# Substitutions in a nanobody against a bacterial HTH arsR-type domain-containing protein

Target sequence: MPGAADLPHPERSEIELTAVLFALSDPERLSIARQLVDGPLDMASCHATDPNLPKSTKSHFMKVLREAGVIRNDPNGRRRLLTLRREDLDTKFPGLLEAVLGSPEV

Starting nanobody, numbered sequentially along the chain: QVKLEESGGGLVQAGGSLRLSCAASGSLDDMDLVGWFRQAPGKEREFVADIRWSDGSTYYADSVKGRFTIYRDNYKNTVYLQMNSLKPEDTAVYYCNAFDLDSFSSYWGQGTQVTVSS

All structures and changes in binding described here are a computer model's predictions, not measurements.

## Aspartate in place of Thr58, tyrosine in place of Asn97

The design with Asp58 and Tyr97 is predicted to bind far more weakly than the starting nanobody, which serves as the reference. Thr58 in CDR2 only grazes the target's Arg78, and Asn97 in CDR3 lies at the fringe of its Ala44 and Arg79. The variant cannot be placed reliably on the target. The tyrosine ring may be too bulky, but the two effects cannot be separated.

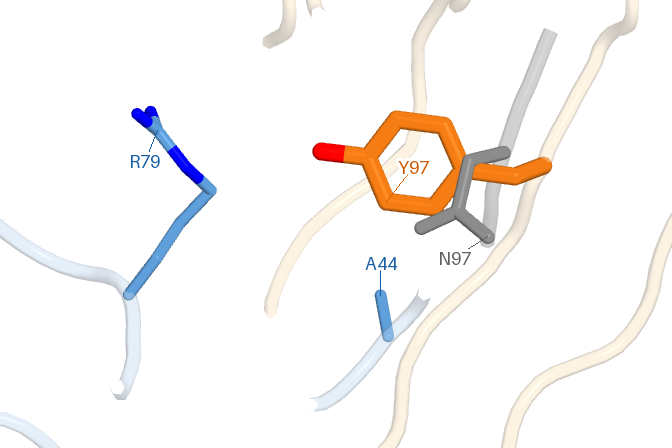
Tyrosine in place of Asn97 near the target's Ala44 and Arg79, with the old side chain gray, the new one orange and target residues blue. These views use one predicted model apiece and draw its polar contacts as dashes; the discussion ignores those that don't recur across predictions.

## Glutamate in place of Ser103

Against the reference, Glu103 likely loses on binding. The CDR3 serine rests against Lys55 in a target loop, so an acid might seem a natural partner. Yet the model finds no dependable binding mode, which suggests that a longer, charged side chain fits poorly here. The reference stays.

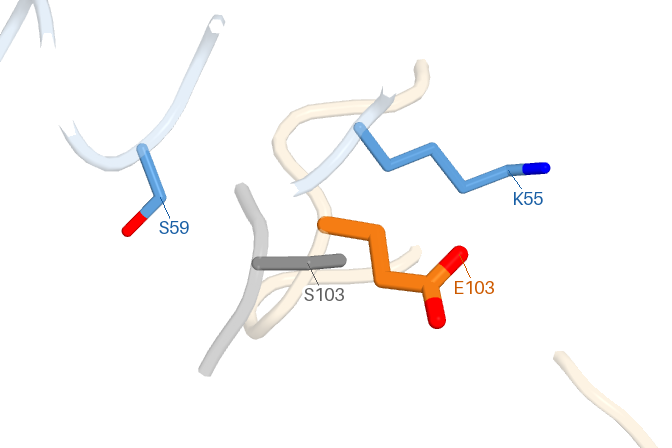
Glutamate in place of Ser103, with the target's Lys55 and Ser59.

## Tyrosine in place of Asn97, phenylalanine in place of Leu101

The predicted effect of Tyr97 and Phe101 on binding is strongly negative. Leu101 in CDR3 only brushes the target's Arg78 and Arg80, and with both rings added the complex has no well-defined arrangement. Tyr97 is shared with the first design, which casts suspicion on it without isolating it.

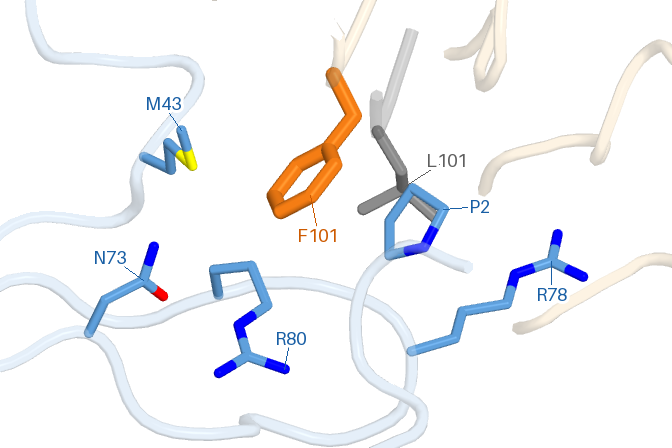
Phenylalanine in place of Leu101, with the target's Pro2, Met43, Asn73, Arg78 and Arg80.

## Valine in place of Leu33

The interaction made by the Val33 variant loses much of the reference's computed strength. Leu33 in CDR1 lies against the target's Arg78 and Arg79, whose long side chains offer nonpolar surface as well as charge. Valine is also hydrophobic, but it is shorter and branches closer to the backbone. It may not fill the same space, and its design has no trustworthy placement.

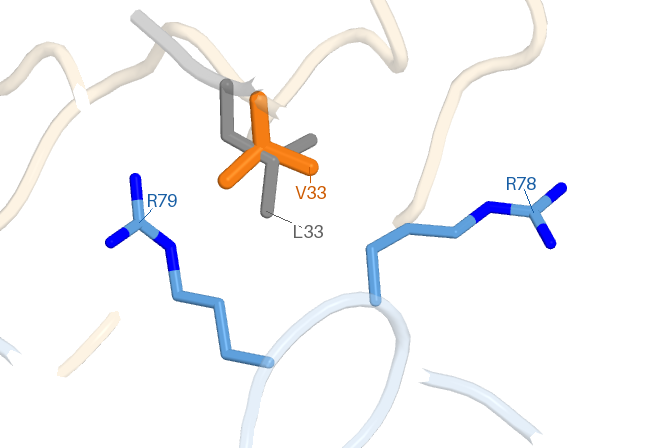
Valine in place of Leu33, beside the target's Arg78 and Arg79.

## Glutamine in place of Leu33

Against the reference, Gln33 likely loses on binding by a wide margin. Glutamine has the reach to meet the two target arginines, but it ends in a polar amide, and the predicted docking becomes uncertain. Together with valine, this suggests that leucine's shape and nonpolar character both matter.

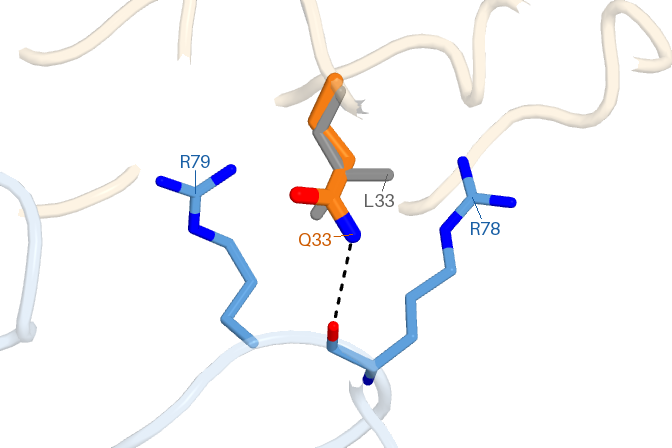
Glutamine in place of Leu33, beside the target's Arg78 and Arg79.

## Glutamate in place of Arg52

The modelled effect of Glu52 on binding is about neutral. Arg52 in CDR2 lies against the target's Arg78, bringing two positive charges together, while glutamate forms a salt bridge with it. The contacts do not explain why this brings no clear gain, though the cost of stripping water from charged groups may offset the attraction. The substitution is not carried forward.

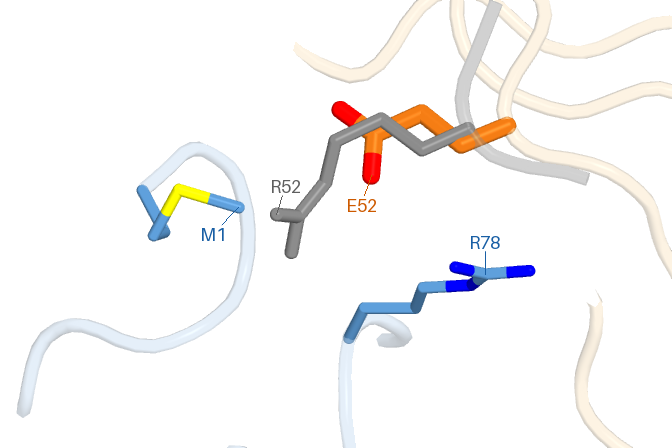
Glutamate in place of Arg52, with the target's Met1 and Arg78.

## Aspartate in place of Leu33

The interaction made by the Asp33 variant is predicted to be far weaker than that of the reference. Although the target's Arg78 and Arg79 are positive, an acid here yields no credible complex. The nanobody's Asp50 already pairs with both, and position 33 appears to be needed for leucine's nonpolar fit.

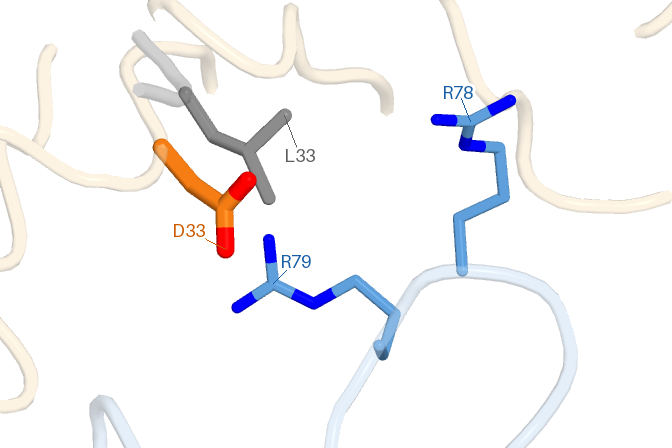
Aspartate in place of Leu33, beside the target's Arg78 and Arg79.

## Asparagine in place of Ser106

Against the reference, Asn106 likely loses heavily on binding. Ser106 in CDR3 sits against Ala44 in a target helix and hydrogen-bonds to its backbone. Asparagine can also donate a hydrogen bond, but the model cannot settle on a position for this variant. So close an approach to the backbone probably requires a small side chain.

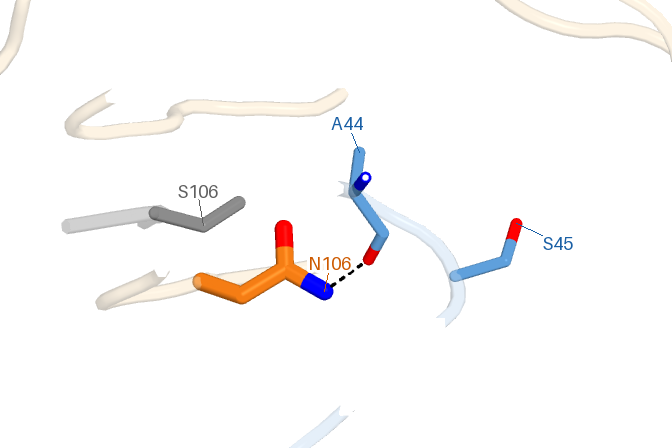
Asparagine in place of Ser106, with the target's Ala44 and Ser45.

## Tryptophan in place of Ile51

The computed effect of Trp51 on binding is positive. Old and new residues alike make only marginal contact with the target's Arg78, but the neighboring CDR2 residue, Asp50, now lies closely against the target's Arg79. Any benefit is therefore probably indirect, perhaps a small shift of the backbone. This design becomes the reference.

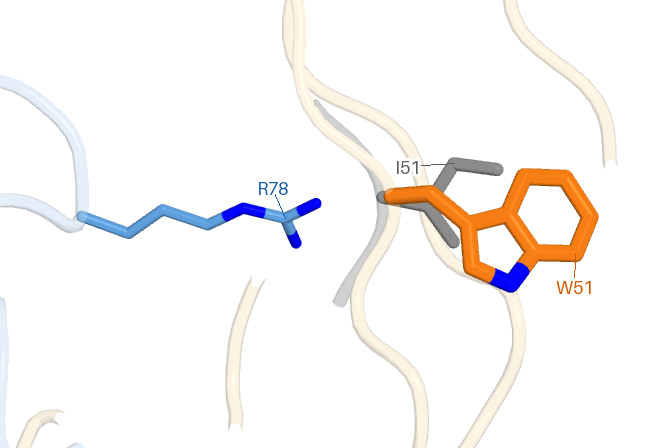
Tryptophan in place of Ile51, with the target's Arg78.

## Leucine in place of Phe99

The interaction made by the Leu99 variant loses predicted strength against the reference. Like phenylalanine, leucine at this CDR3 position covers the target's helical Met43 and Ala44, but the surroundings shift. The nanobody's Phe37 reaches Ala44, its Asp100 pairs with the target's Lys55, and its Asp102 makes a backbone hydrogen bond with the target's Ser59.

Meanwhile, Asp50 loses its close fit against the target's Arg79, and Phe104 loses its backbone hydrogen bond with the target's Lys58. The broad ring may hold CDR3 in a better arrangement, and Phe99 is kept.

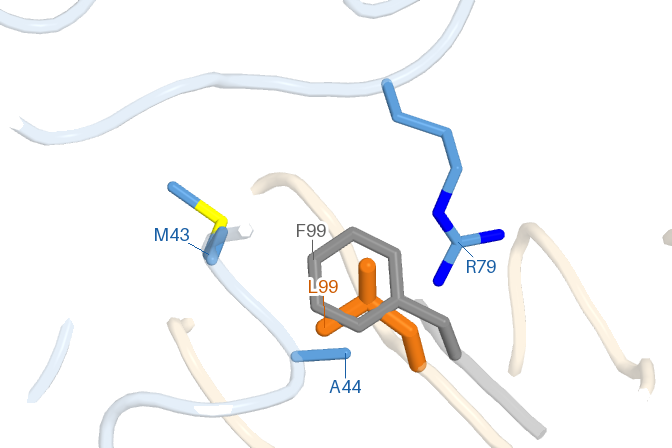
Leucine in place of Phe99, with the target's Met43, Ala44 and Arg79.

## Asparagine in place of Arg52, tyrosine in place of Phe104

Against the reference, the design with Asn52 and Tyr104 likely wins on binding. Asn52 removes the positive charge beside the target's Arg78 and hardly contacts it. In CDR3, Tyr104 keeps phenylalanine's contacts with the target's helical Met43, Lys58, Ser59 and Met62, including the backbone hydrogen bond with Lys58. It also reaches the target's strands, touching Arg80 and hydrogen-bonding to Asn73, as its added hydroxyl allows.

The nanobody's Asp50 loses its close fit against the target's Arg79. This comparison alone cannot divide the credit, and both substitutions join Trp51 in the new reference.

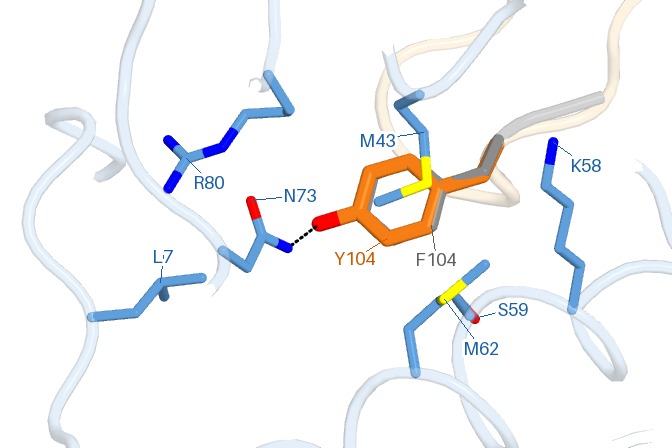
Tyrosine in place of Phe104, among the target's Leu7, Met43, Lys58, Ser59, Met62, Asn73 and Arg80.

## Proline in place of Phe99, lysine in place of Ser106

The predicted effect of Pro99 and Lys106 on binding is strongly negative. Both original residues meet the target's Ala44, and without them no reliable complex emerges. Proline removes the aromatic ring and constrains the backbone, while lysine puts a long, charged chain where a small hydroxyl fits. Either could be responsible.

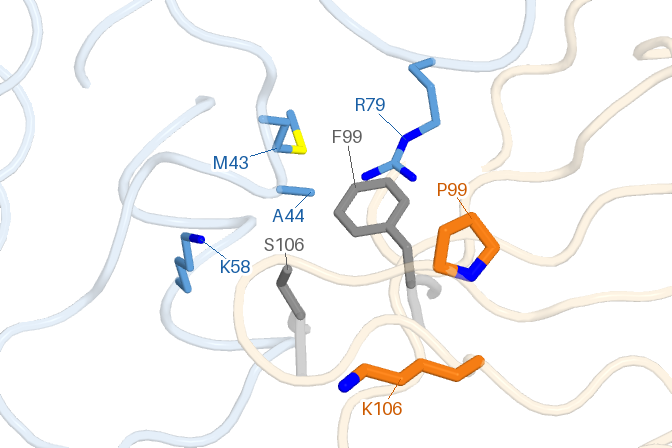
Proline in place of Phe99 and lysine in place of Ser106, with the target's Met43, Ala44, Lys58 and Arg79.

## Isoleucine in place of Trp51, phenylalanine in place of Tyr104

The interaction made by the Ile51 and Phe104 variant loses computed strength against the reference. Position 51 stays at the margin of the target's Arg78. Phe104 keeps the helical contacts but gives up those with the target's Asn73 and Arg80. A hydrogen bond that the reference makes from Asn97 to the target's Arg79 also disappears. Neither reversion is adopted.

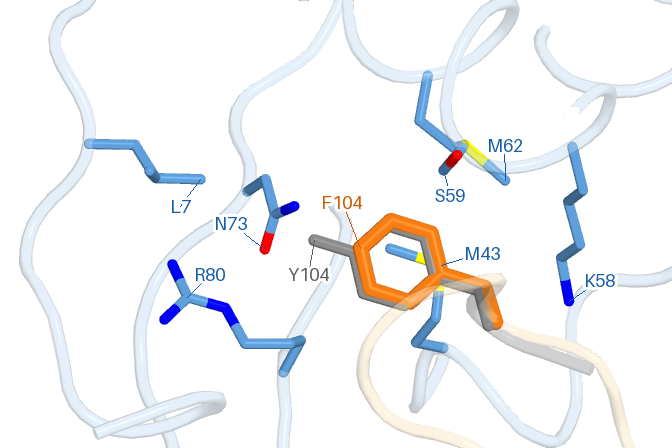
Phenylalanine in place of Tyr104, among the target's Leu7, Met43, Lys58, Ser59, Met62, Asn73 and Arg80.

## Isoleucine in place of Trp51

Against the reference, Ile51 alone likely ties on binding. It skims the target's Arg78 as tryptophan does. The nanobody's Tyr59 loses contact with the target's Gly77 and Arg78, and Asn97 again loses its hydrogen bond, at little apparent cost.

This design differs from the preceding one only at position 104, so that loss points to the tyrosine hydroxyl. Trp51 stays in the reference, although its earlier advantage is not evident in this background.

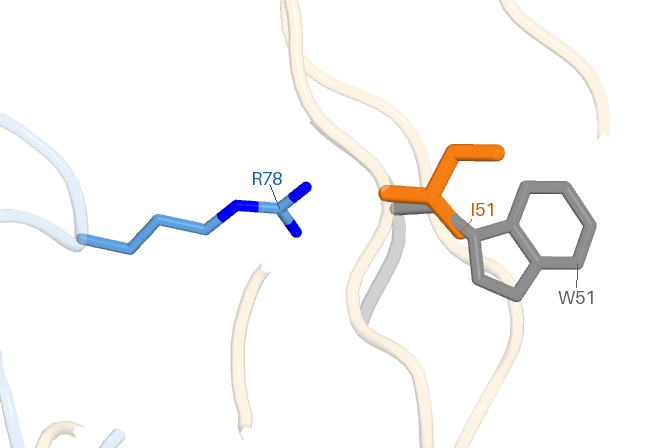
Isoleucine in place of Trp51, with the target's Arg78.

## Histidine in place of Leu33, arginine in place of Asn97

The modelled effect of His33 and Arg97 on binding is strongly negative, and the nanobody's placement becomes uncertain. Histidine replaces the leucine against the target's Arg78 and Arg79 with a polar ring. Arginine puts a bulky positive group where Asn97 hydrogen-bonds to Arg79. Both are plausible liabilities, and their shares are unknown.

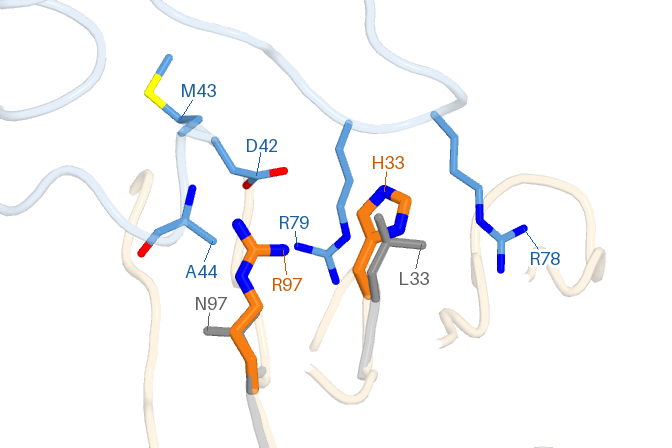
Histidine in place of Leu33 and arginine in place of Asn97, laid onto the earlier design's pose with the target's Asp42, Met43, Ala44, Arg78 and Arg79.

## Glycine in place of Asp30, threonine in place of Leu101

The interaction made by the Gly30 and Thr101 variant is expected to be weaker than that of the reference. Asp30 in CDR1 forms a salt bridge with the target's Lys55, whereas glycine makes no lasting contact. Thr101, like leucine, only brushes the target's Arg78. The lost charge pair is the more visible explanation, but threonine may contribute.

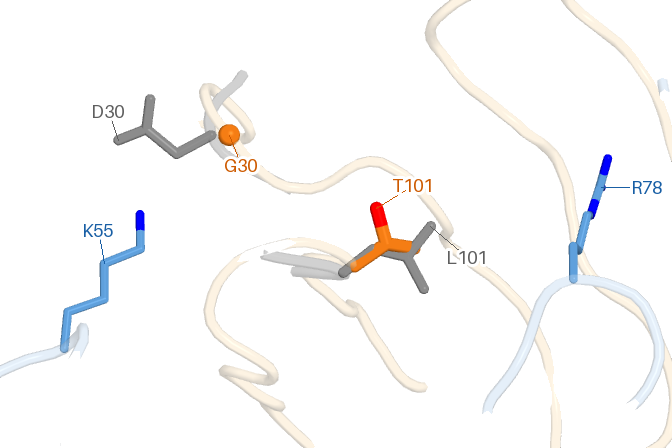
Threonine in place of Leu101 and glycine in place of Asp30, with the target's Lys55 and Arg78.

## Asparagine in place of Asp50, histidine in place of Tyr104

Against the reference, the design with Asn50 and His104 likely loses on binding by a large margin. Asp50 forms salt bridges with the target's Arg78 and Arg79, which neutral asparagine cannot do. Histidine is smaller and more polar than tyrosine, and may not span the gap from the target's Met62 to Asn73. With both sites altered, the model offers no convincing complex.

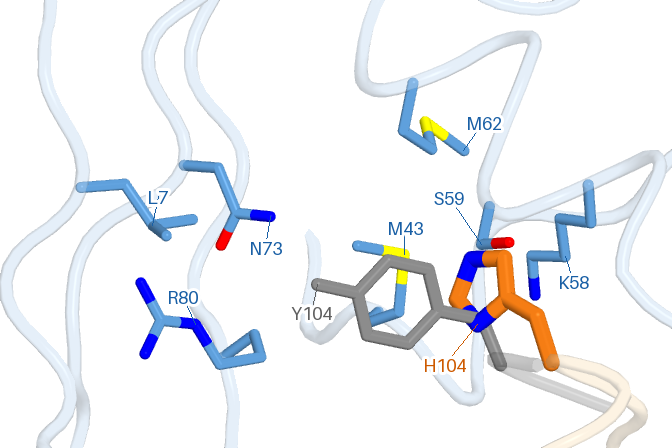
Histidine in place of Tyr104, laid onto the earlier design's pose with the target's Leu7, Met43, Lys58, Ser59, Met62, Asn73 and Arg80.

## Glutamate in place of Asp50, leucine in place of Tyr59

The predicted effect of Glu50 and Leu59 on binding is strongly negative, and no dependable binding mode remains. Glutamate keeps the charge, but its extra carbon may misalign the pairing with the target's Arg78 and Arg79. Leucine removes the flat CDR2 ring that lies over the target's Gly77 and Arg78. The loss cannot be assigned to either alone.

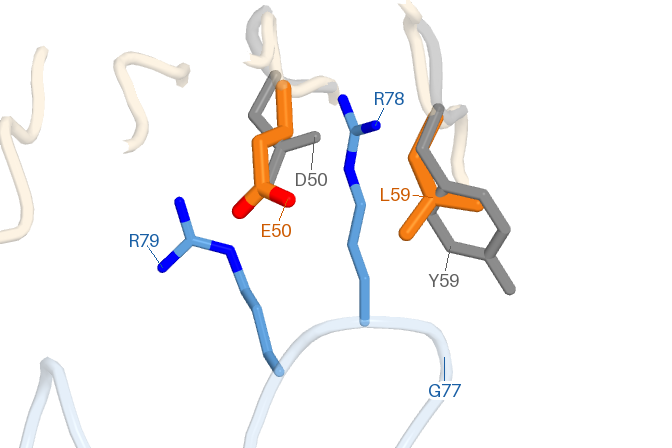
Glutamate in place of Asp50 and leucine in place of Tyr59, laid onto the earlier design's pose with the target's Gly77, Arg78 and Arg79.

## The resulting nanobody and what the target favors

The best design overall carries tryptophan in place of Ile51, asparagine in place of Arg52 and tyrosine in place of Phe104. Its interface is modelled with confidence, and it is predicted to bind far better than the starting nanobody.

Final sequence: QVKLEESGGGLVQAGGSLRLSCAASGSLDDMDLVGWFRQAPGKEREFVADWNWSDGSTYYADSVKGRFTIYRDNYKNTVYLQMNSLKPEDTAVYYCNAFDLDSYSSYWGQGTQVTVSS

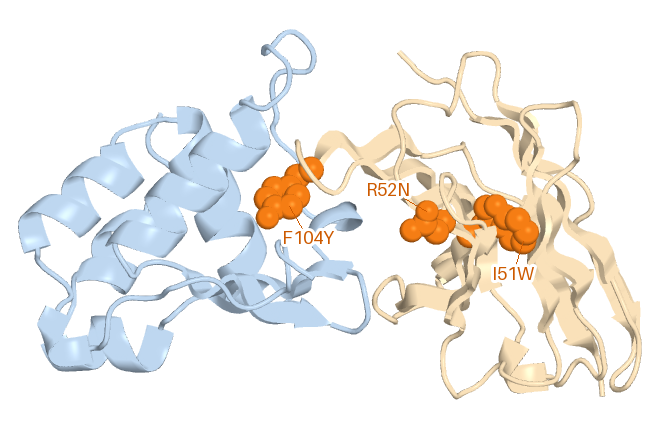
The whole final complex, with the target pale blue, the nanobody pale orange and side chains that differ from the start as orange spheres.

Around the target's Arg78 and Arg79, the predictions favor a combination of charge pairing and nonpolar fit. The nanobody's Asp50 supplies the charge, Ser57 and Asn97 add hydrogen bonds, and Leu33, Phe37, Phe47 and Tyr59 provide the close-fitting surfaces. The case for Leu33 is direct, while Asp50, Tyr59 and Asn97 are tested only in paired substitutions. Positions 51 and 52 appear more tolerant.

At the target's Met43 and Ala44, the predictions favor an aromatic Phe99 and a small Ser106, which joins the framework's Trp108 in hydrogen-bonding to the Ala44 backbone. Position 104 does best with tyrosine, whose ring meets the target's helices while its hydroxyl can reach Asn73. Near the target's Lys55 and Ser59, the favored design keeps Asp30 for a salt bridge and Ser103 for a hydrogen bond between backbones.

The predictions argue against shortening Leu33 or making it polar, shrinking Phe99, enlarging Ser106 and, less certainly, adding bulk at position 97. They also discourage adding an acid merely because a positive target residue is near, since that brings no clear gain at position 52 and a loss at positions 33 and 103.